# Recognition of a CBS-domain protein by a nanobody

The target is a putative signal-transduction protein with CBS domains from Chloroflexota, and the sequence used may be a single domain of it. The binder is a 115-residue nanobody.

Target sequence: MTAQLTVGDTMNAEVISCRTETSLREAITLLQGNRIQALVVVDGPGSLAGVFSQTDALGAWSRGLDYERSMDSPVGEFMTRDVITCMPHVDLSRAANLLTSNRIHRLVVVEERNDGRVWPIGVLSQTDIVRKLGEEGH

Starting nanobody: QLQLVESGGGLVQAGGSMRLSCAASRNLFAMEMGWHRQAPGKQRELVAKIIFYETEYADSVKGRFTISRDNTKNTVYLQMNSLKVEDTAVYYCAAKLSLKSESYWGQGTQVTVSS

Predicted structure:
């Protein structure tokens, strides 16, 4: 029987982020310095614009001929725009299905405001879910 | 455990400027951070707040105070310009956690504006 836990009950509310204008060099430094696999990329007000992952960084490096010039380019040119998201009220079991069916390790948790934009309020990883399930076993 | 530590207060002459800092022990980008103040004999009042990069100010400080953040340092700032004697108060940093009603408060820093 699936527990009635929500994404909001389980997510990590620490959102490590950068802006679309952040250089590729800085974005890579942020990934390494925070020891994370993906950054949430935001626009000027702070709403969700994309995700910049280690995979995106490797893709930029592997383009070869223009790598040094690319390091000064804004991360917005290399980020993933089609971000898989969910709302905090969503059942945790449905979020787990999103992770597995899309073969991704984490979701950006968002809220929608009156401006039609989505705002990144957290990150939900497979590790977060597994840890929460372990707590409920007691 | 979230900890908030204010710094930067002190004595300043009217018309002067001062910057307060609030260092958080965790990244609070997606949470509401703010400054409140309490003058002697008065209730604590909101001065400014920030969530993401969106800001809001009390009418009494608009145009004189600016709230900002440095997410690499988990720090929120209050730049106070054109200070008035009426701005004298203990200034508190506060954070409100997302999806919960819990508020966390720093220990406060005294700002005294002399004429």
């Amino acid at each position: 029987m699936t527990a009635q836990l929500t994404v909001g009950d389980t997510m990590n509310a620490e959102v490590i982020s950068c802006r679309t204008e952040t250089s590729l060099r800085e974005a890579i430094t942020l990934l390494q310095g925070n020891r994370i696999q993906a950054l949430v990329v935001v626009d000027g007000p702070g709403s969700l614009a994309g995700v910049f992952s280690q995979t995106d960084a490797l893709g930029a490096w592997s383009r070869g001929l223009d790598y040094e010039r690319s390091m000064d380019s804004p991360v917005g040119e290399f980020m993933t725009r089609d971000v898989i998201t969910c709302m905090p009220h969503v059942d945790l079991s449905r979020a787990a299905n999103l992770l597995t069916s899309n073969r991704i390790h984490r979701l950006v948790v968002v809220e929608e405001r009156n401006d039609g934009r989505v705002w990144p309020i957290g990150v939900l990883s497979q590790t977060d879910i597994v840890r929460k399930l372990g707590e409920e076993g007691h | 455990q979230l900890q908030l530590v204010e710094s930067g207060g002190g004595l300043v002459q009217a018309g002067g400027s001062m910057r307060l800092s609030c260092a958080a022990s965790r990244n609070l980008f997606a949470m509401e951070m703010g400054w409140h103040r309490q003058a002697p004999g008065k209730q604590r009042e909101l001065v400014a707040k920030i969530i993401f990069y969106e800001t809001e100010y009390a009418d009494s400080v608009k145009g004189r105070f600016t709230i900002s953040r440095d997410n690499t340092k988990n720090t929120v700032y209050l730049q106070m310009n054109s200070l008035k004697v009426e701005d004298t108060a203990v200034y508190y940093c506060a954070a409100k956690l997302s999806l919960k009603s819990e508020s966390y408060w720093g220990q406060g820093t005294q700002v005294t504006v002399s004429s």

The site is built mostly from strands and loops. It includes the target's M11 to S17, R19, V42, the loop around P45, P88, the charged E111 and R113, and the hydrophobic run W119, P120 and I121. Numbering is sequential along each chain and follows no antibody scheme.

All structures are computed, and every verdict on binding is a prediction from a modeled interface, not a measurement. Each step alters the template, meaning the best design so far.

## Step 1. R26→M/F52→Y

The R26→M/F52→Y variant is predicted to bind the target worse than the template. In the template, R26 of CDR1 lies against target E14, and F52 of CDR2 rests on target W119 and P120. The variant has no reliable pose from which to read new contacts. Methionine removes a positive charge beside an acid, and tyrosine brings a hydroxyl to a hydrophobic patch. Either could be responsible, and neither is kept.

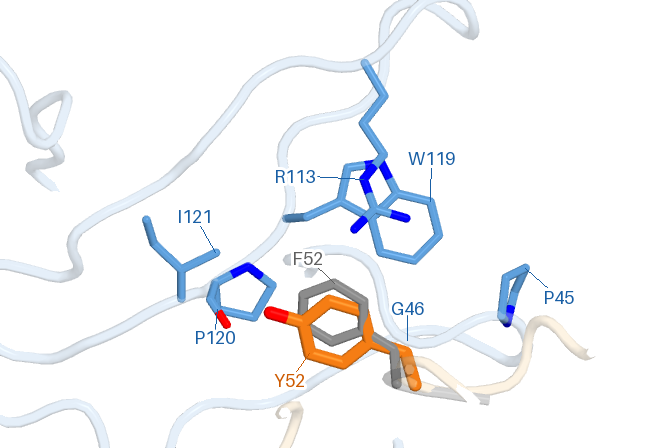
F52→Y, overlaid on the earlier pose near target W119, P120 and I121, with the old side chain gray, the new one orange and target residues blue. In every panel, a dashed line is a polar contact in that particular model; only those that persist from model to model count as bonds in the text.

## Step 2. N27→W

In the model, N27→W makes the binder less sticky toward the target. The template's N27, in CDR1, forms a backbone hydrogen bond to target E14 and fits against E14 and I16. With tryptophan, the binder cannot be placed with confidence. The large ring may disturb this close approach, and asparagine stays.

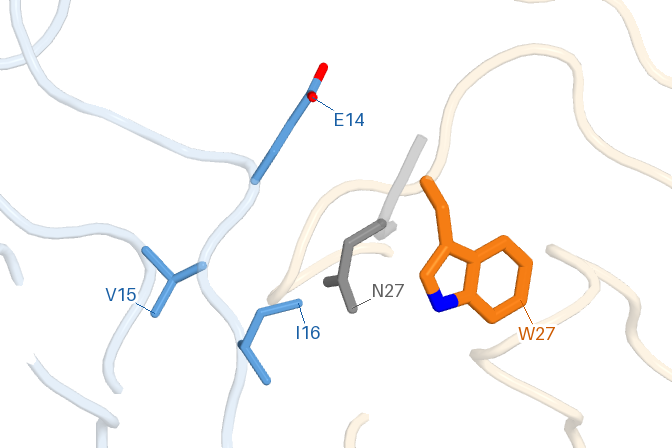
N27→W beside target E14, V15 and I16.

## Step 3. F52→L

Set against the template, the F52→L variant is a weaker predicted binder. Leucine is still hydrophobic, but it lacks the flat ring that phenylalanine presents to target W119 and P120, and no convincing complex emerges. Hydrophobic character alone seems insufficient here, and the change is dropped.

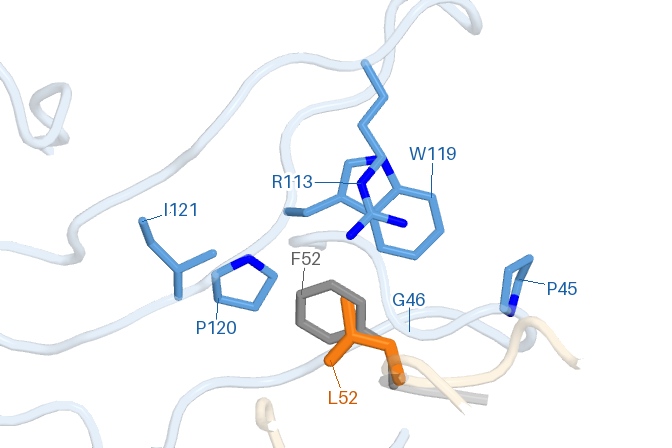
F52→L, overlaid on the earlier pose near target W119, P120 and I121.

## Step 4. F52→R

Compared with the template, the binder carrying F52→R shows a loss of computed affinity. Arginine can in principle stack on a tryptophan such as target W119, but no dependable pose supports that here. Its flexible, charged side chain probably suits the patch less well than phenylalanine, which remains.

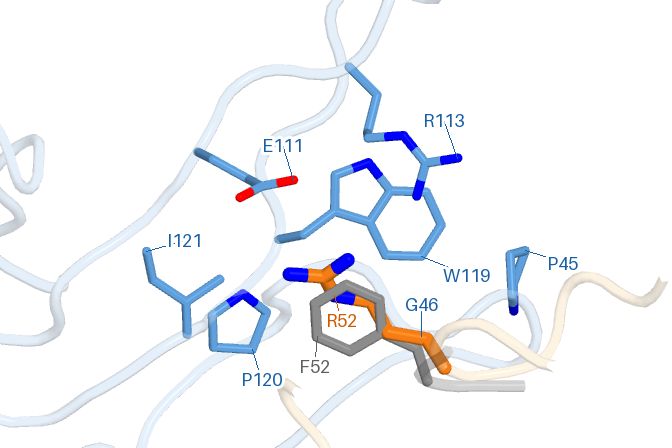
F52→R with target E111, R113, W119 and P120.

## Step 5. N27→R

Predicted affinity decreases from the template's level following N27→R. A positive charge near target E14 looks complementary, yet the variant's position is too uncertain to show any salt bridge. The compact fit of asparagine against target E14 and I16 may matter more than charge, and the template stands.

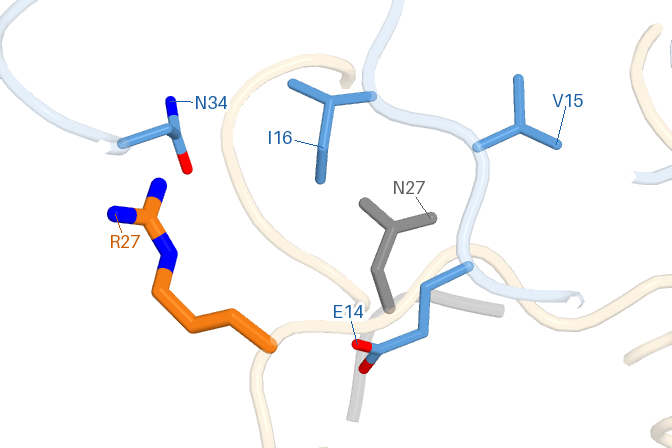
N27→R, overlaid on the earlier pose near target E14, I16 and N34.

## Step 6. N27→M

When N27→M is introduced, binding is expected to suffer. Methionine could offer target I16 a nonpolar partner, but its contacts remain unresolved, and it is discarded. Aromatic, charged and flexible nonpolar replacements all fall short at this position. All are larger than asparagine, which suggests a constraint on space or loop shape.

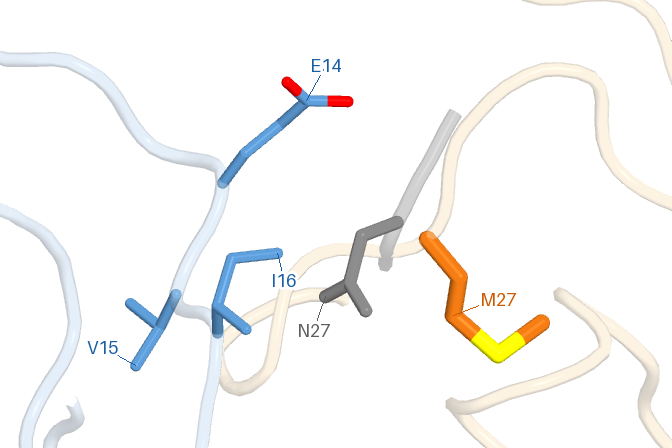
N27→M, overlaid on the earlier pose near target E14, V15 and I16.

## Step 7. M31→H/E54→Y

The M31→H/E54→Y variant is modeled as binding worse than the template. Binder M31 sits against target A13, while binder E54 only grazes target P45 and W119. The variant exchanges both for rings, gives up a negative charge and yields no trustworthy pose. The two effects cannot be separated, and both changes are set aside.

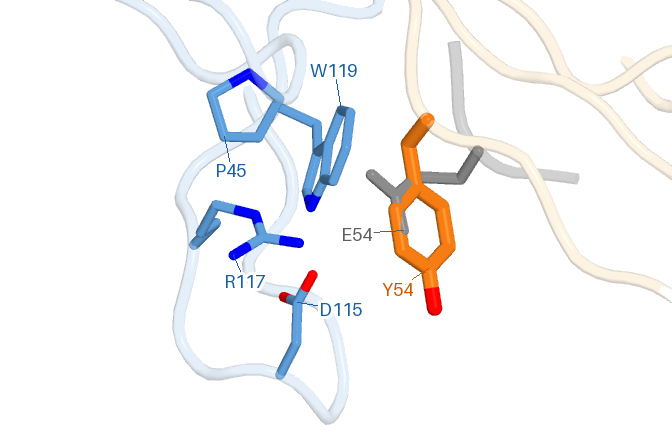
E54→Y with target P45, D115, R117 and W119.

## Step 8. M31→Y/I51→Y

M31→Y/I51→Y renders the binder stickier toward the target, according to the prediction. In CDR2, I51 scarcely reaches target R113, whereas Y51 lies against it and hydrogen bonds to target E111. Tyrosine suits such a pair, offering a ring to the arginine and a hydroxyl to the carboxylate. In CDR1, Y31 has less contact with target A13 than methionine does.

CDR3 also gains contacts: L97 meets target A13, S98 hydrogen bonds to target E111, and L99 reaches target I121. The new bonds offer a plausible explanation, but neither tyrosine is tested alone. Both enter the template.

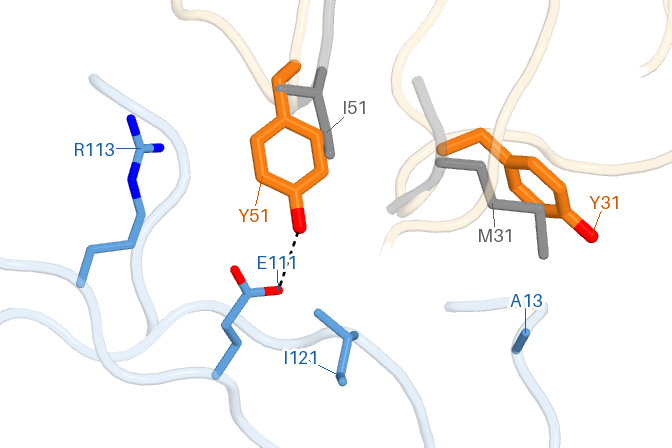
M31→Y/I51→Y with target A13, E111, R113 and I121.

## Step 9. Y31→F/S98→M

Beside the new template, the Y31→F/S98→M variant is a far weaker predicted binder. Each change removes a hydroxyl, and the complex is no longer well defined. Binder Y31 only brushes target A13, while binder S98 makes a hydrogen bond to target E111 that a methionine side chain cannot supply. Losing that bond is a reasonable but unproven explanation. Neither change is retained.

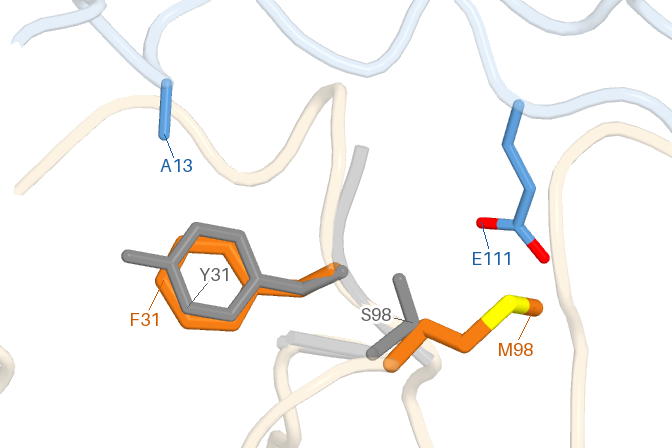
Y31→F/S98→M, overlaid on the earlier pose near target A13 and E111.

## Step 10. Y53→L

Relative to the template, the binder with Y53→L shows a large loss of predicted affinity. Y53 of CDR2 lies against target R19 and P45, and its backbone hydrogen bonds to that of P45. Leucine gives no credible pose. It has the same backbone groups, so the likely loss is the tyrosine's broad contact with arginine and proline, which may also align the bond. Y53 stays.

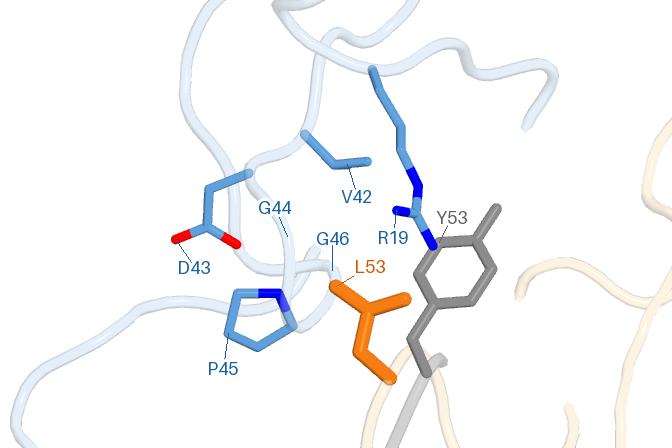
Y53→L, overlaid on the earlier pose near target R19, V42 and P45.

## Step 11. F52→M/L97→I

Computed affinity falls far below the template's following F52→M/L97→I. In the template, F52 covers target G46, W119 and P120, and L97 touches target A13. The changes remove a ring and move a branch closer to the backbone, leaving the binder's placement uncertain. The result agrees with a preference for phenylalanine at 52, though isoleucine may contribute. The pair is dropped.

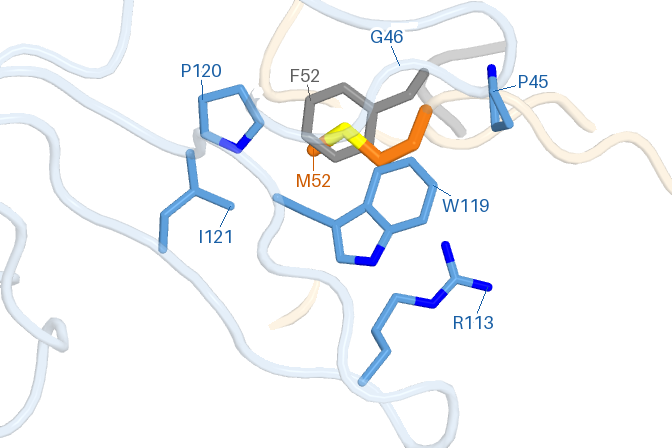
F52→M, overlaid on the earlier pose near target G46, W119 and P120.

## Step 12. S98→P

With S98→P, the predicted verdict for binding is severe impairment. Proline has neither a hydroxyl nor a backbone NH, so it cannot donate serine's hydrogen bond to target E111. It may also bend CDR3 unfavorably, and without a reliable pose these causes cannot be distinguished. The template keeps serine.

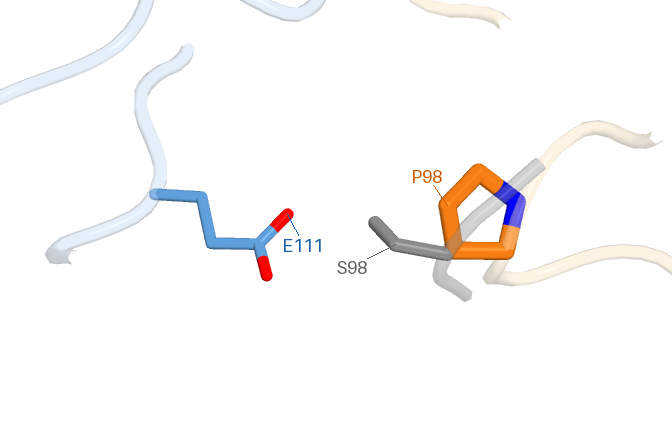
S98→P beside target E111.

## Step 13. S101→P

The S101→P variant is predicted to bind the target better than the template. Neither residue at this CDR3 position holds a lasting contact with the target, so direct contacts do not explain the gain. Elsewhere, binder Y51 now meets target W119, and binder F52 reaches target I121. Proline may restrict the loop to a useful shape, though this is conjecture. The change is carried forward.

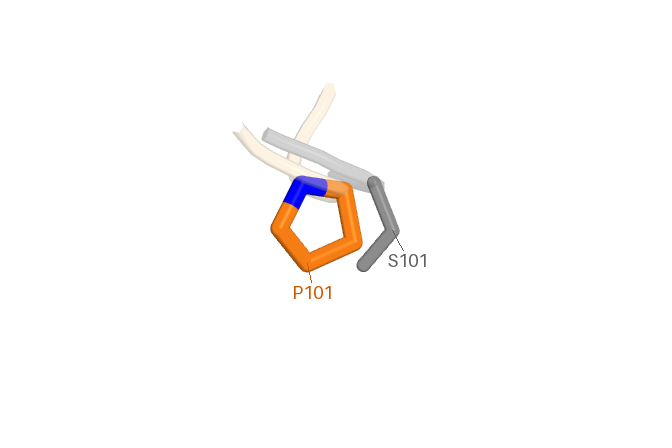
S101→P, with no target residue close enough to be drawn.

## Step 14. A30→F/F52→M

A30→F/F52→M leaves the binder far less sticky than the template in the model. Binder A30 tucks against target I121, while binder F52 spans target G46, W119, P120 and I121. No secure pose is found for the variant. A ring at 30 may crowd the interface, and methionine at 52 again removes an aromatic face, but neither is tested alone. Both are rejected.

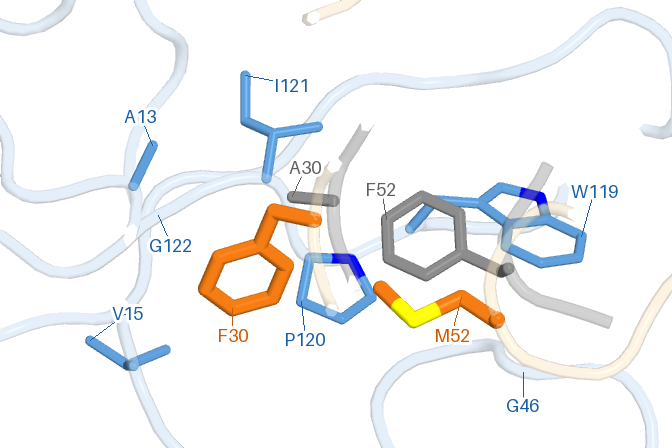
A30→F/F52→M with target A13, V15, W119, P120 and I121.

## Step 15. L97→H

Set against the template, the L97→H variant is a far stronger predicted binder. Leucine touches target A13. Histidine keeps that contact, extends it to target I121 and hydrogen bonds to the I121 backbone. Its ring probably helps by combining close packing with a polar bond that leucine's side chain cannot make.

Other contacts appear too: binder R26 forms a salt bridge with target E14, binder A30 meets target V15, and binder L99 meets target M11. The change is kept.

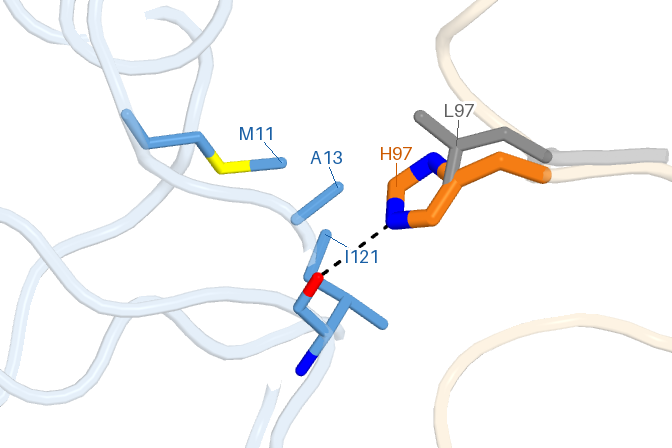
L97→H with target M11, A13 and I121.

## The resulting design

The best design carries M31→Y/I51→Y/L97→H/S101→P. It is predicted to bind far better than the starting nanobody, and its interface is modeled with confidence.

Final nanobody: QLQLVESGGGLVQAGGSMRLSCAASRNLFAYEMGWHRQAPGKQRELVAKIYFYETEYADSVKGRFTISRDNTKNTVYLQMNSLKVEDTAVYYCAAKHSLKPESYWGQGTQVTVSS

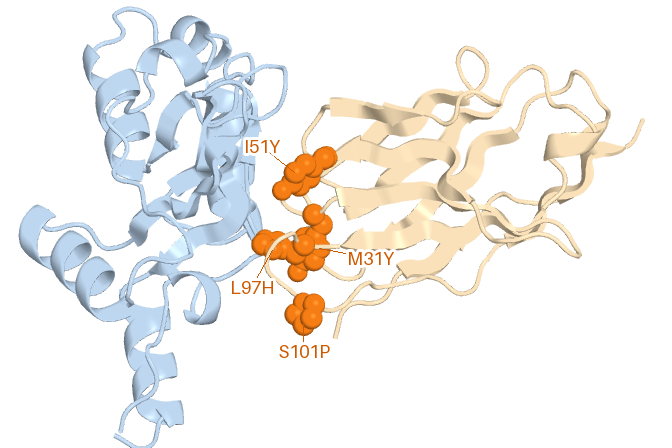
The whole final complex, with the target pale blue, the binder pale orange and the side chains that differ from the start as orange spheres.

## What this target wants from a binder

In CDR2, the predictions favor aromatic side chains: phenylalanine at 52 against target G46, W119 and P120, and tyrosine at 53 against target R19 and P45. In CDR1, they favor compact asparagine at 27 beside target E14 and I16. Binder F29, which is never varied, and A30 add nonpolar contact around target V15. The final model also has salt bridges from binder R26 to target E14 and from binder E54 to target R113, though neither is tested in isolation. Tyrosines at 31 and 51 are favored as a pair, even though Y51 is not among the main final contacts.

In CDR3, the predictions favor hydrogen bonding, with histidine at 97 for the backbone of target I121 and serine at 98 for target E111. Beside them, binder L99 covers target M11, P88 and I121. Proline is favored at 101, away from direct contact.

The predictions argue against larger residues at 27, nonaromatic replacements at 52 or 53, and proline at 98. Bulk at 30 and methionine at 98 are also suspect, but that evidence comes only from paired changes.